Nanobody mutations against a halobacterial output domain

The binder covered a surface of helices and loops on the Halobacterial output domain-containing protein from Halobacteria. Valine, proline, methionine and leucine side chains formed a nonpolar patch there, bordered by acidic residues and exposed loop backbone. All structures and outcomes were computed, and none was measured.

Target sequence: MERELQPSVAVVEAVARAEGTDPMALDPSLYRAIDPDALDRLVESADEELTVEFTFAGYTVRVDGFGDVTLSPSDRTSGSSNQPKRSCNGVR

Starting nanobody (VHH), numbered sequentially along the chain rather than by an antibody scheme: QVQLQESGGGLVQPGGSLRLSCAASGTFVRKLIGGWYRQAPGKERELVASIWSGDHPNYAESVEGRFTISRDNVKNTLYLQMNSLKPEDTAMYYCRDYLYDSWGQGTQVTVSS

A model of the two together, with the target as the first chain:
């Protein structure tokens, strides 16, 4: 069964949705972060254990061996990572 | 890495129609995904239309209802059907694949009476 959506396209469109913008307007393009052809070939040839992780457009992008894309905000280490459920000290 | 060739431009009267084509090559198994920009003399490039993987189009407000973007996955070609053309549509039209910063050389559209 052929893959319907290439991982490279899935990445760009996921970021565009998260940003609320058109994929054509993303700058820099995906190519500046990772070669889209190399990403697609790698995922297509991989087994289920592959994970590729890179930074693009202010996100940490994770692509697994099934081609599923996960975005999280790029690491901004200012204190917030230490306070996810610690409102006791910071809230009055 | 993606090579793009635009065609279909020309001189047309106001109210006329043109169909632009953008053929992609150099990427063997990749389906072309992107859209069209235009640039008039002395102005910055303007996004005209784009198409997402689910064939969901997006248009600039100035062309909504007059232009239609489409994709032929067999020929790996993007099209821009331009109807009800106005002098304001005069520009060099460029296609772009949004995975890369690849631009074609452009095709000129001139709308003049």
């Amino acid at each position: 069964m052929e893959r319907e959506l290439q991982p490279s396209v899935a990445v760009v469109e996921a970021v565009a949705r998260a940003e609320g913008t058109d994929p054509m307007a993303l700058d820099p393009s995906l190519y500046r972060a990772i070669d889209p052809d190399a990403l697609d070939r790698l995922v297509e040839s991989a087994d289920e254990e592959l994970t590729v992780e890179f930074t693009f457009a202010g996100y940490t992008v994770r692509v697994d061996g099934f081609g599923d894309v996960t975005l999280s905000p790029s690491d901004r280490t200012s204190g917030s990572s230490n306070q996810p459920k610690r409102s006791c000290n910071g809230v009055r | 890495q993606v090579q793009l060739q635009e065609s279909g431009g020309g001189l047309v009267q106001p109210g006329g129609s043109l169909r632009l084509s953008c053929a992609a090559s150099g990427t063997f198994v990749r389906k072309l995904i992107g859209g069209w920009y235009r640039q008039a003399p002395g102005k910055e490039r303007e996004l005209v239309a784009s198409i997402w993987s689910g064939d969901h189009p997006n248009y600039a407000e100035s062309v909504e209802g007059r232009f239609t973007i489409s994709r032929d996955n067999v020929k790996n070609t993007l099209y821009l059907q331009m109807n009800s053309l106005k002098p304001e549509d005069t520009a060099m039209y460029y296609c772009r694949d949004y995975l890369y910063d690849s631009w074609g050389q452009g095709t000129q559209v001139t709308v003049s009476s």

In the starting model, the binder's CDR2 lay against target E13, A16, R17, D22 and P23, while framework residues Y37 and L47 met target M24. CDR3 stretched from target V9 and V12 to Y31 and P36. Each round was compared with the template, meaning the best design up to that point.

1. Y98→R in CDR3 ranked worse than the starting design, which remained the template. The tyrosine had rested against target V12, E13, P23 and M24 and hydrogen-bonded to E13. Arginine kept P23 and M24, reached S29 and bonded to the L26 backbone, but left V12 and E13. A flexible, charged chain was probably a poor substitute for a ring on this partly nonpolar surface.

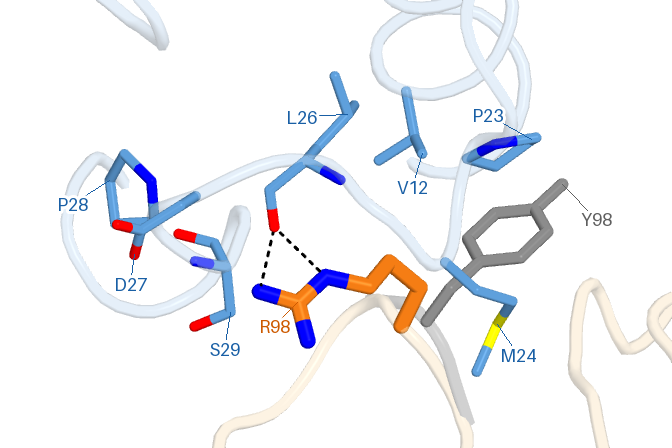
Y98→R near target V12, P23, M24 and L26, with the old side chain gray, the new one orange and target residues blue. The close-ups each come from a single predicted structure, whose polar contacts are dashed; the description keeps to bonds found in a majority of the models.

2. W52→V in CDR2 greatly reduced predicted binding and was dropped. The tryptophan had spanned target E13, A16, R17 and P23, bridging a helix and the following loop. The valine variant could not be placed reliably on the target, so its contacts were unknown. A small branched side chain presumably could not cover the same area as the broad indole.

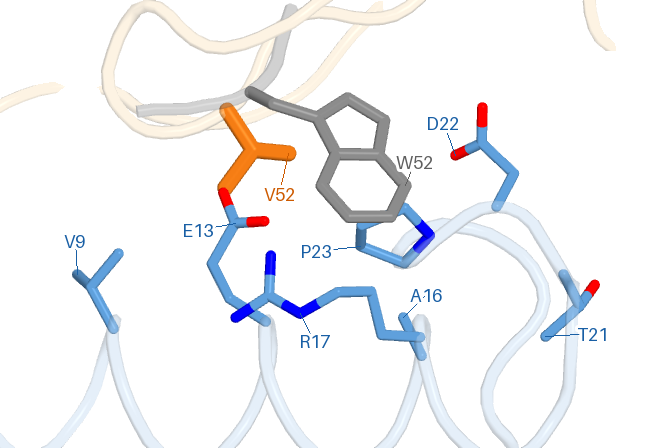
W52→V with target E13, A16, R17 and P23.

3. With R96→Y in CDR3, the design was inferior by the score, and arginine stayed. It had lain against target M24 and hydrogen-bonded to its backbone, whereas tyrosine found no stable partner. Binder Y37 also lost its bond to that backbone, and binder L47 left target D22 and M24. New bonds from CDR1 to target Q6 and D37 apparently did not make up for the loosened hold around the methionine.

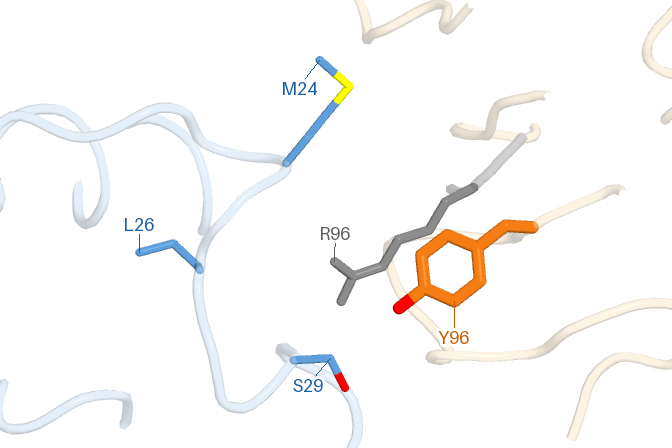
R96→Y beside target M24, L26 and S29.

4. G34→L in CDR1 improved predicted binding and entered the template. Both residues only grazed target M24, so direct contact did not explain the gain. Elsewhere, binder I33 gained target V12, binder W52 gained target D22, and binder L99 left target V9. Binder Y98 reached target L26 while giving up P23 and its bond to E13. Leucine may have acted indirectly, by settling the neighbouring loops into a different arrangement.

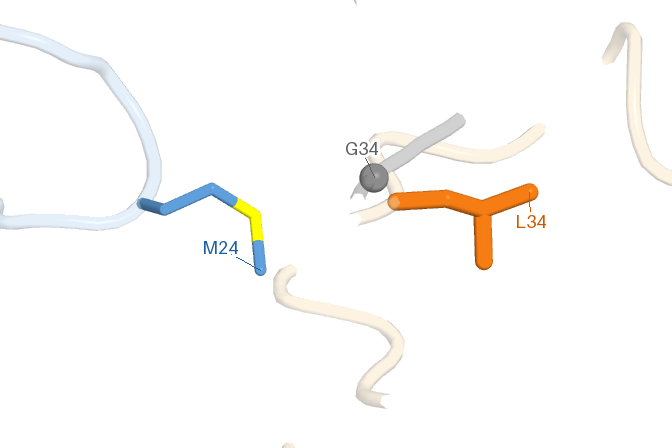
G34→L beside target M24.

5. R30→P in CDR1 ranked worse and was not kept. In the starting model, this arginine had formed salt bridges with target D37 and D40, but in the current template it merely brushed target Q6, as did proline. Binder F28 gained a contact with target D37. These contacts left the decline unexplained, although proline could have restricted the shape of the loop.

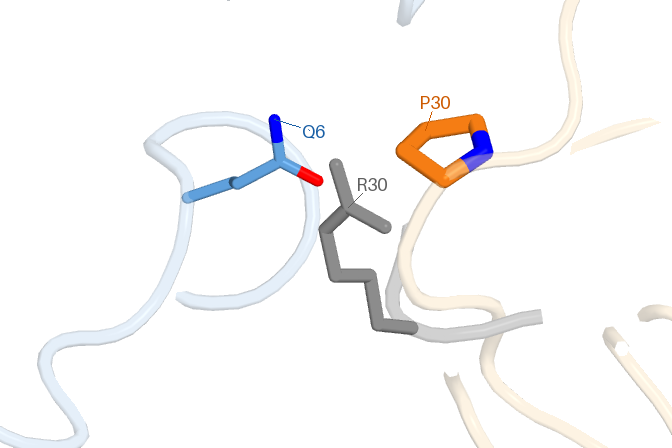
R30→P near target Q6, with the old binder laid onto the new pose.

6. Predicted binding was reduced by Y98→V in CDR3, so tyrosine remained. In this template, the ring touched target V12, M24, L26, S29 and F56, and the residue hydrogen-bonded to the P28 backbone. Valine retained only M24. It seemed too short to fill the site, even though binder I33 and L99 picked up contacts on the nearby target helix.

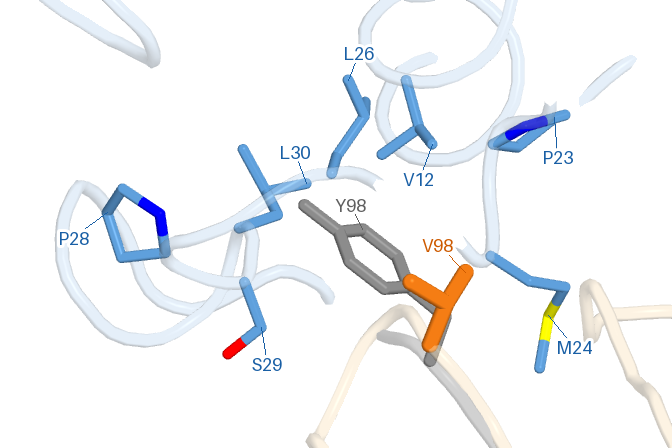
Y98→V among target V12, M24, L26, P28 and S29.

7. K31→P in CDR1 was far inferior by the score and was discarded. Lysine had leaned on target Q6, while proline made no lasting contact. New interactions appeared elsewhere, including binder L32 against target V9 and a hydrogen bond from binder Y100 to target D37. The size of the loss suggested that proline's rigid backbone and missing amide hydrogen cost something beyond the Q6 contact.

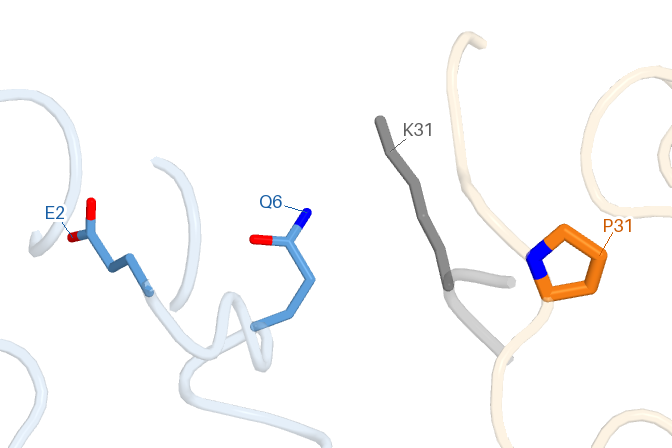
K31→P with target E2 and Q6.

8. G35→L in CDR1 ranked far worse, leaving the template as it was. Glycine had made only marginal contact with target M24, and the leucine variant gave no dependable model of the complex. A side chain at this position may have crowded the nanobody's own fold, but there were no reliable contacts to confirm this.

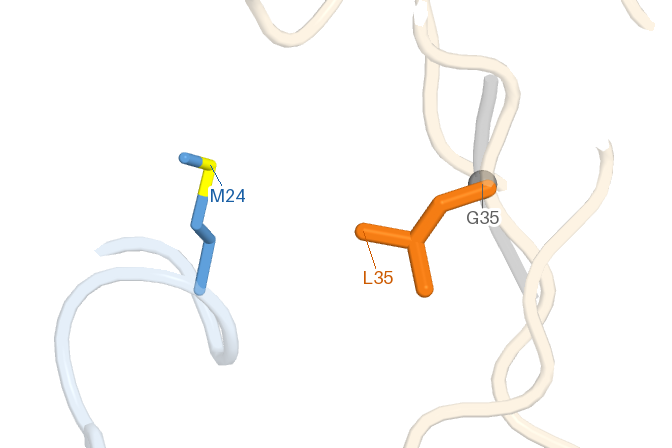
G35→L beside target M24.

9. I33→V in CDR1 was far superior by the score and was carried forward. Valine met target V9 and V12, just as isoleucine had. Binder Y98 gained target P28, while binder W52 lost target D22. These modest shifts did not fully explain so large a gain. Removing one carbon may have let the binder sit more comfortably against the helix while keeping the contact nonpolar.

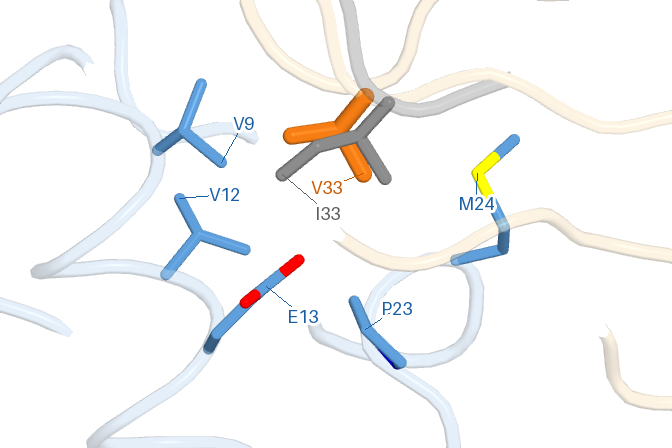
I33→V facing target V9, V12, E13 and P23.

10. L99→Y in CDR3 sharply reduced predicted binding, and leucine was retained. Tyrosine preserved the contacts with target L30 and P36 and the backbone pairing with Y31, and it added S8, V9 and V12. However, binder K31 lost target Q6, binder V33 lost target V9, and binder W52 lost target R17. The larger ring probably won its extra contacts by displacing other parts of the binder.

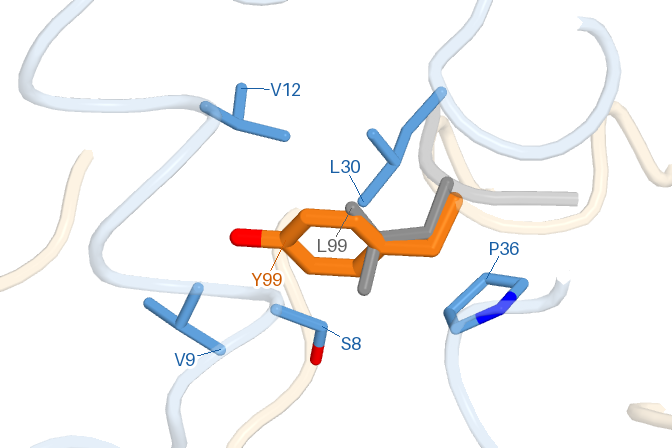
L99→Y among target S8, V9, V12, L30 and P36.

11. After L34→T in CDR1, the design ranked far worse, so leucine stayed. Each side chain only skimmed target M24, and the one other change was a new contact between binder S53 and target L5. The interface offered no clear cause. Together with round 4, this suggested that leucine's nonpolar bulk supported the binder in a way that glycine and threonine did not.

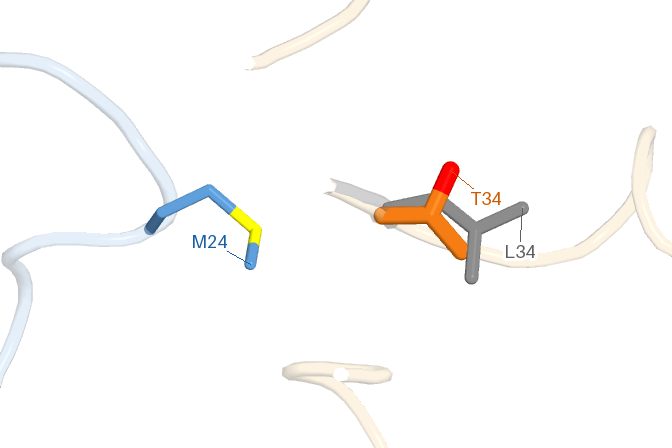
L34→T beside target M24.

12. V33→T in CDR1 was markedly inferior by the score and was set aside. Threonine touched target P23 in place of V9 and V12, and binder Y100 lost its hydrogen bond to target D35. Binder S53 and L99 gained target L5 and V12, respectively. Because threonine has nearly the same shape as valine, the likely problem was its hydroxyl, a poor partner for the target's valines.

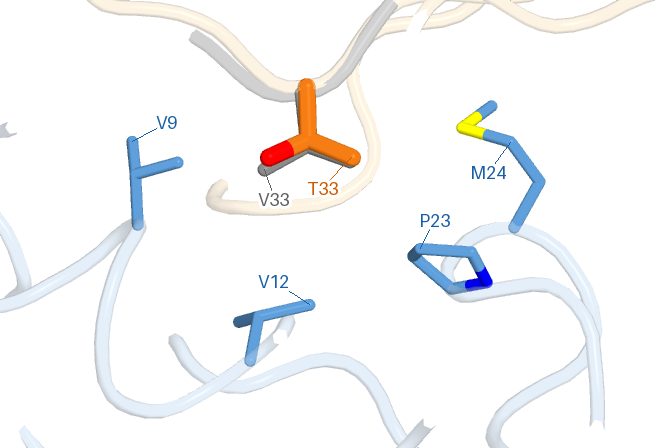
V33→T near target V9, V12, P23 and M24.

13. Y98→F in CDR3 ranked better and became part of the template. Phenylalanine kept the contacts with target V12, M24, L26, P28, S29 and F56 and added L30, although the hydrogen bonds to P28 and S29 disappeared. Burying a hydroxyl requires stripping away its water, and tyrosine's bonding may not have repaid that cost in this largely nonpolar site.

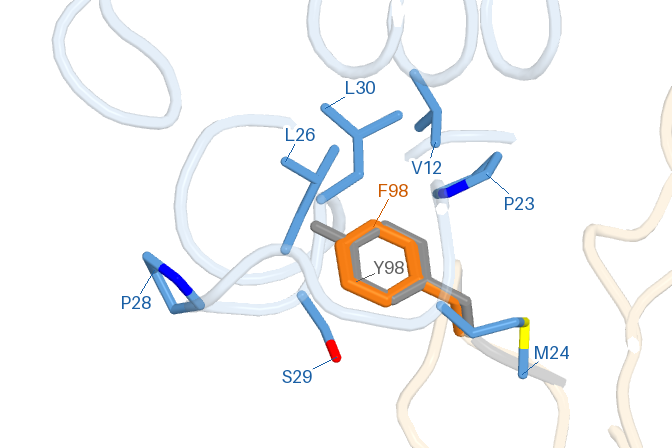
Y98→F among target V12, M24, L26, P28, S29 and L30.

14. S50→N in CDR2 reduced predicted binding and was not adopted. Both residues hydrogen-bonded to target D22. Asparagine also pressed against target M24, while binder F98 lost target L30. The larger amide may have nudged the binder out of position, whereas serine supplied the same bond in less space.

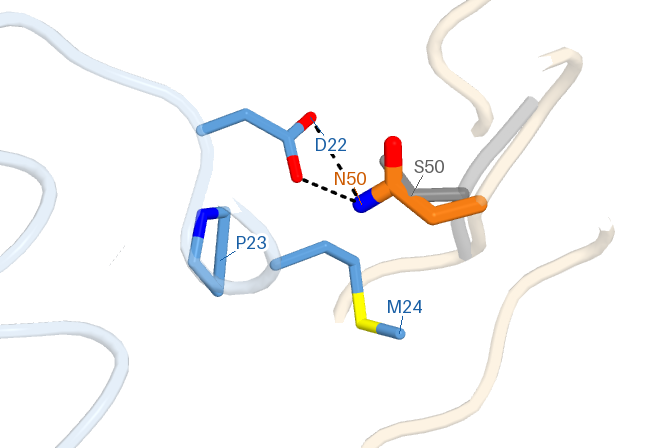
S50→N beside target D22, P23 and M24.

15. F98→Q in CDR3 left predicted binding essentially unchanged, and the template kept phenylalanine. Glutamine still touched target V12, M24 and S29, and it exchanged the ring's other contacts for hydrogen bonds to the L26 and P28 backbone. Binder L99 also gained target S8 and V12. A neutral polar group with its bonds satisfied could apparently offset the lost packing.

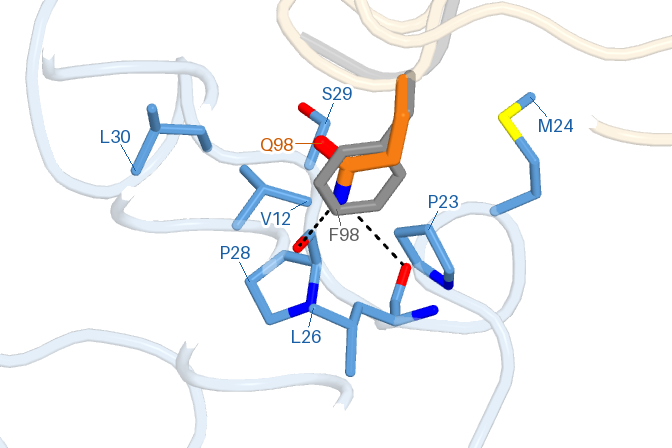
F98→Q among target V12, M24, L26, P28 and S29.

16. D55→E in CDR2 ranked much worse, and aspartate remained. Neither residue held a consistent contact with the target. Binder R96 gained a bond to target S29 and binder F98 lost target L30, which hardly accounted for so large a decline. Since the charge was the same, the shorter aspartate may have mattered to the shape of the CDR2 turn.

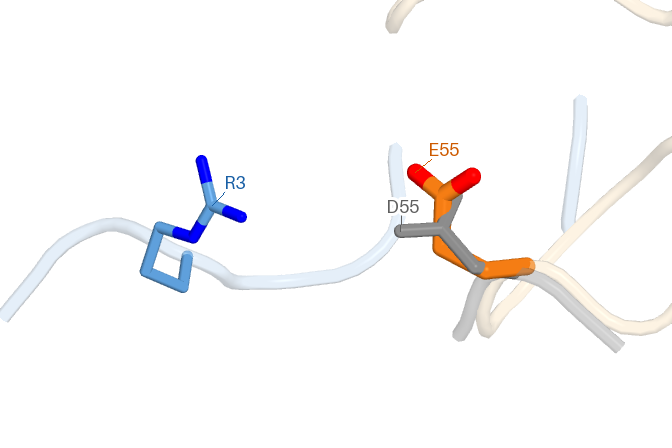
D55→E near target R3.

17. The D55→Y mutation in CDR2 was inferior by the score and was rejected. Unlike aspartate, tyrosine reached the target, lying against L5 and E13 and hydrogen-bonding to E13. Meanwhile, binder S53 lost its backbone bond to target E13, binder W52 left target R17, and binder V33 left target V12. The new contacts seemed to come at the expense of the established CDR2 arrangement.

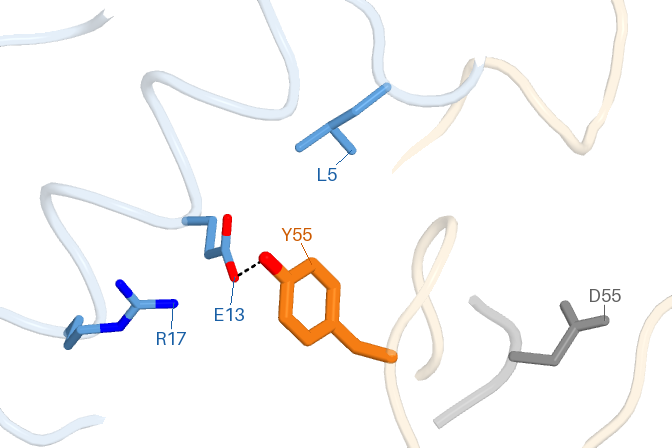
D55→Y near target L5, E13 and R17, with the old binder laid onto the new pose.

18. With F98→R in CDR3, predicted binding was reduced, and phenylalanine stayed. Arginine formed a salt bridge with target D27 and bonded to the M24 and L26 backbone, but it gave up packing against V12, L26, P28, L30 and F56. Binder R96 also lost its bond to target M24, possibly through competition between the arginines. As in round 1, a positive side chain appeared unable to replace the ring.

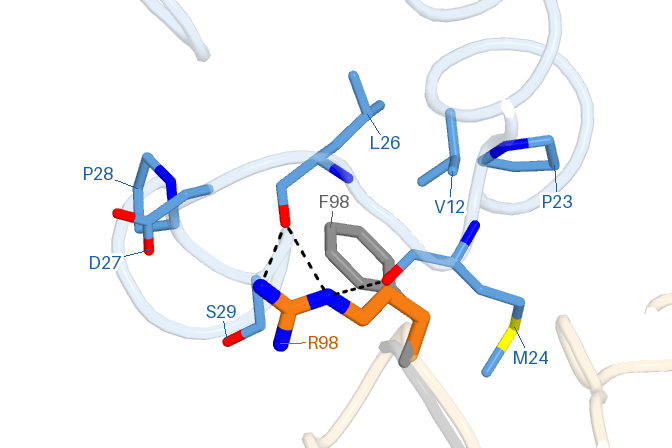
F98→R among target V12, M24, L26, D27 and S29.

The best design was the template from round 13, which carried G34→L, I33→V and Y98→F. It ranked far better than the starting nanobody, and its interface was predicted with confidence.

Final sequence: QVQLQESGGGLVQPGGSLRLSCAASGTFVRKLVLGWYRQAPGKERELVASIWSGDHPNYAESVEGRFTISRDNVKNTLYLQMNSLKPEDTAMYYCRDFLYDSWGQGTQVTVSS

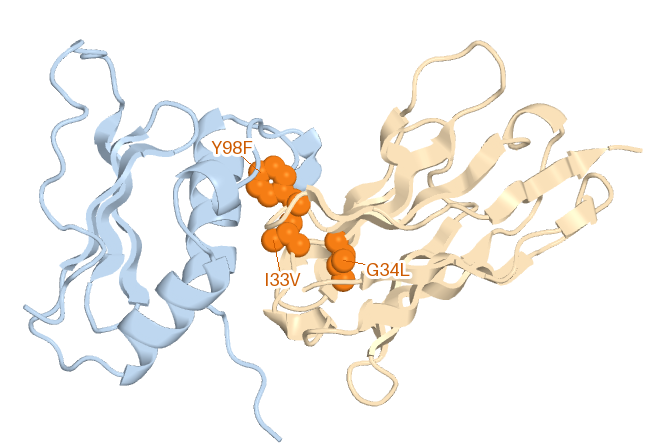
The whole final complex, with the target pale blue, the binder pale orange and the side chains that differ from the start as orange spheres.

The predictions favored closely fitted nonpolar side chains at the centre of the interface. Binder position 33 did best with valine against target V9 and V12. Position 98 favored phenylalanine in the site lined by target V12, M24, L26, P28, L30 and F56, with glutamine about equal. Binder W52 supplied a broad ring across target E13, R17 and P23, and binder L99 fitted against target L30 and P36 while pairing with the Y31 backbone. Leucine was preferred at binder position 34 despite little direct contact.

Around that centre, the favored models kept hydrogen bonds from binder S50 and N58 to target D22, from binder S53 to target E13, and from binder Y37 and R96 to the target M24 backbone. In the best design, binder Y100 also bonded to target D35 and the D37 backbone. Of these binder residues, only S50 and R96 were tested by mutation.

The predictions disfavored arginine or valine at binder position 98, valine at 52, threonine at 33 or 34, proline at 30 or 31, and tyrosine at 96. They also went against the larger side chains tried at 35, 50, 55 and 99. Added contacts often came with losses elsewhere, and the designs that ranked best refined the nonpolar fit while preserving the hold on target D22 and M24.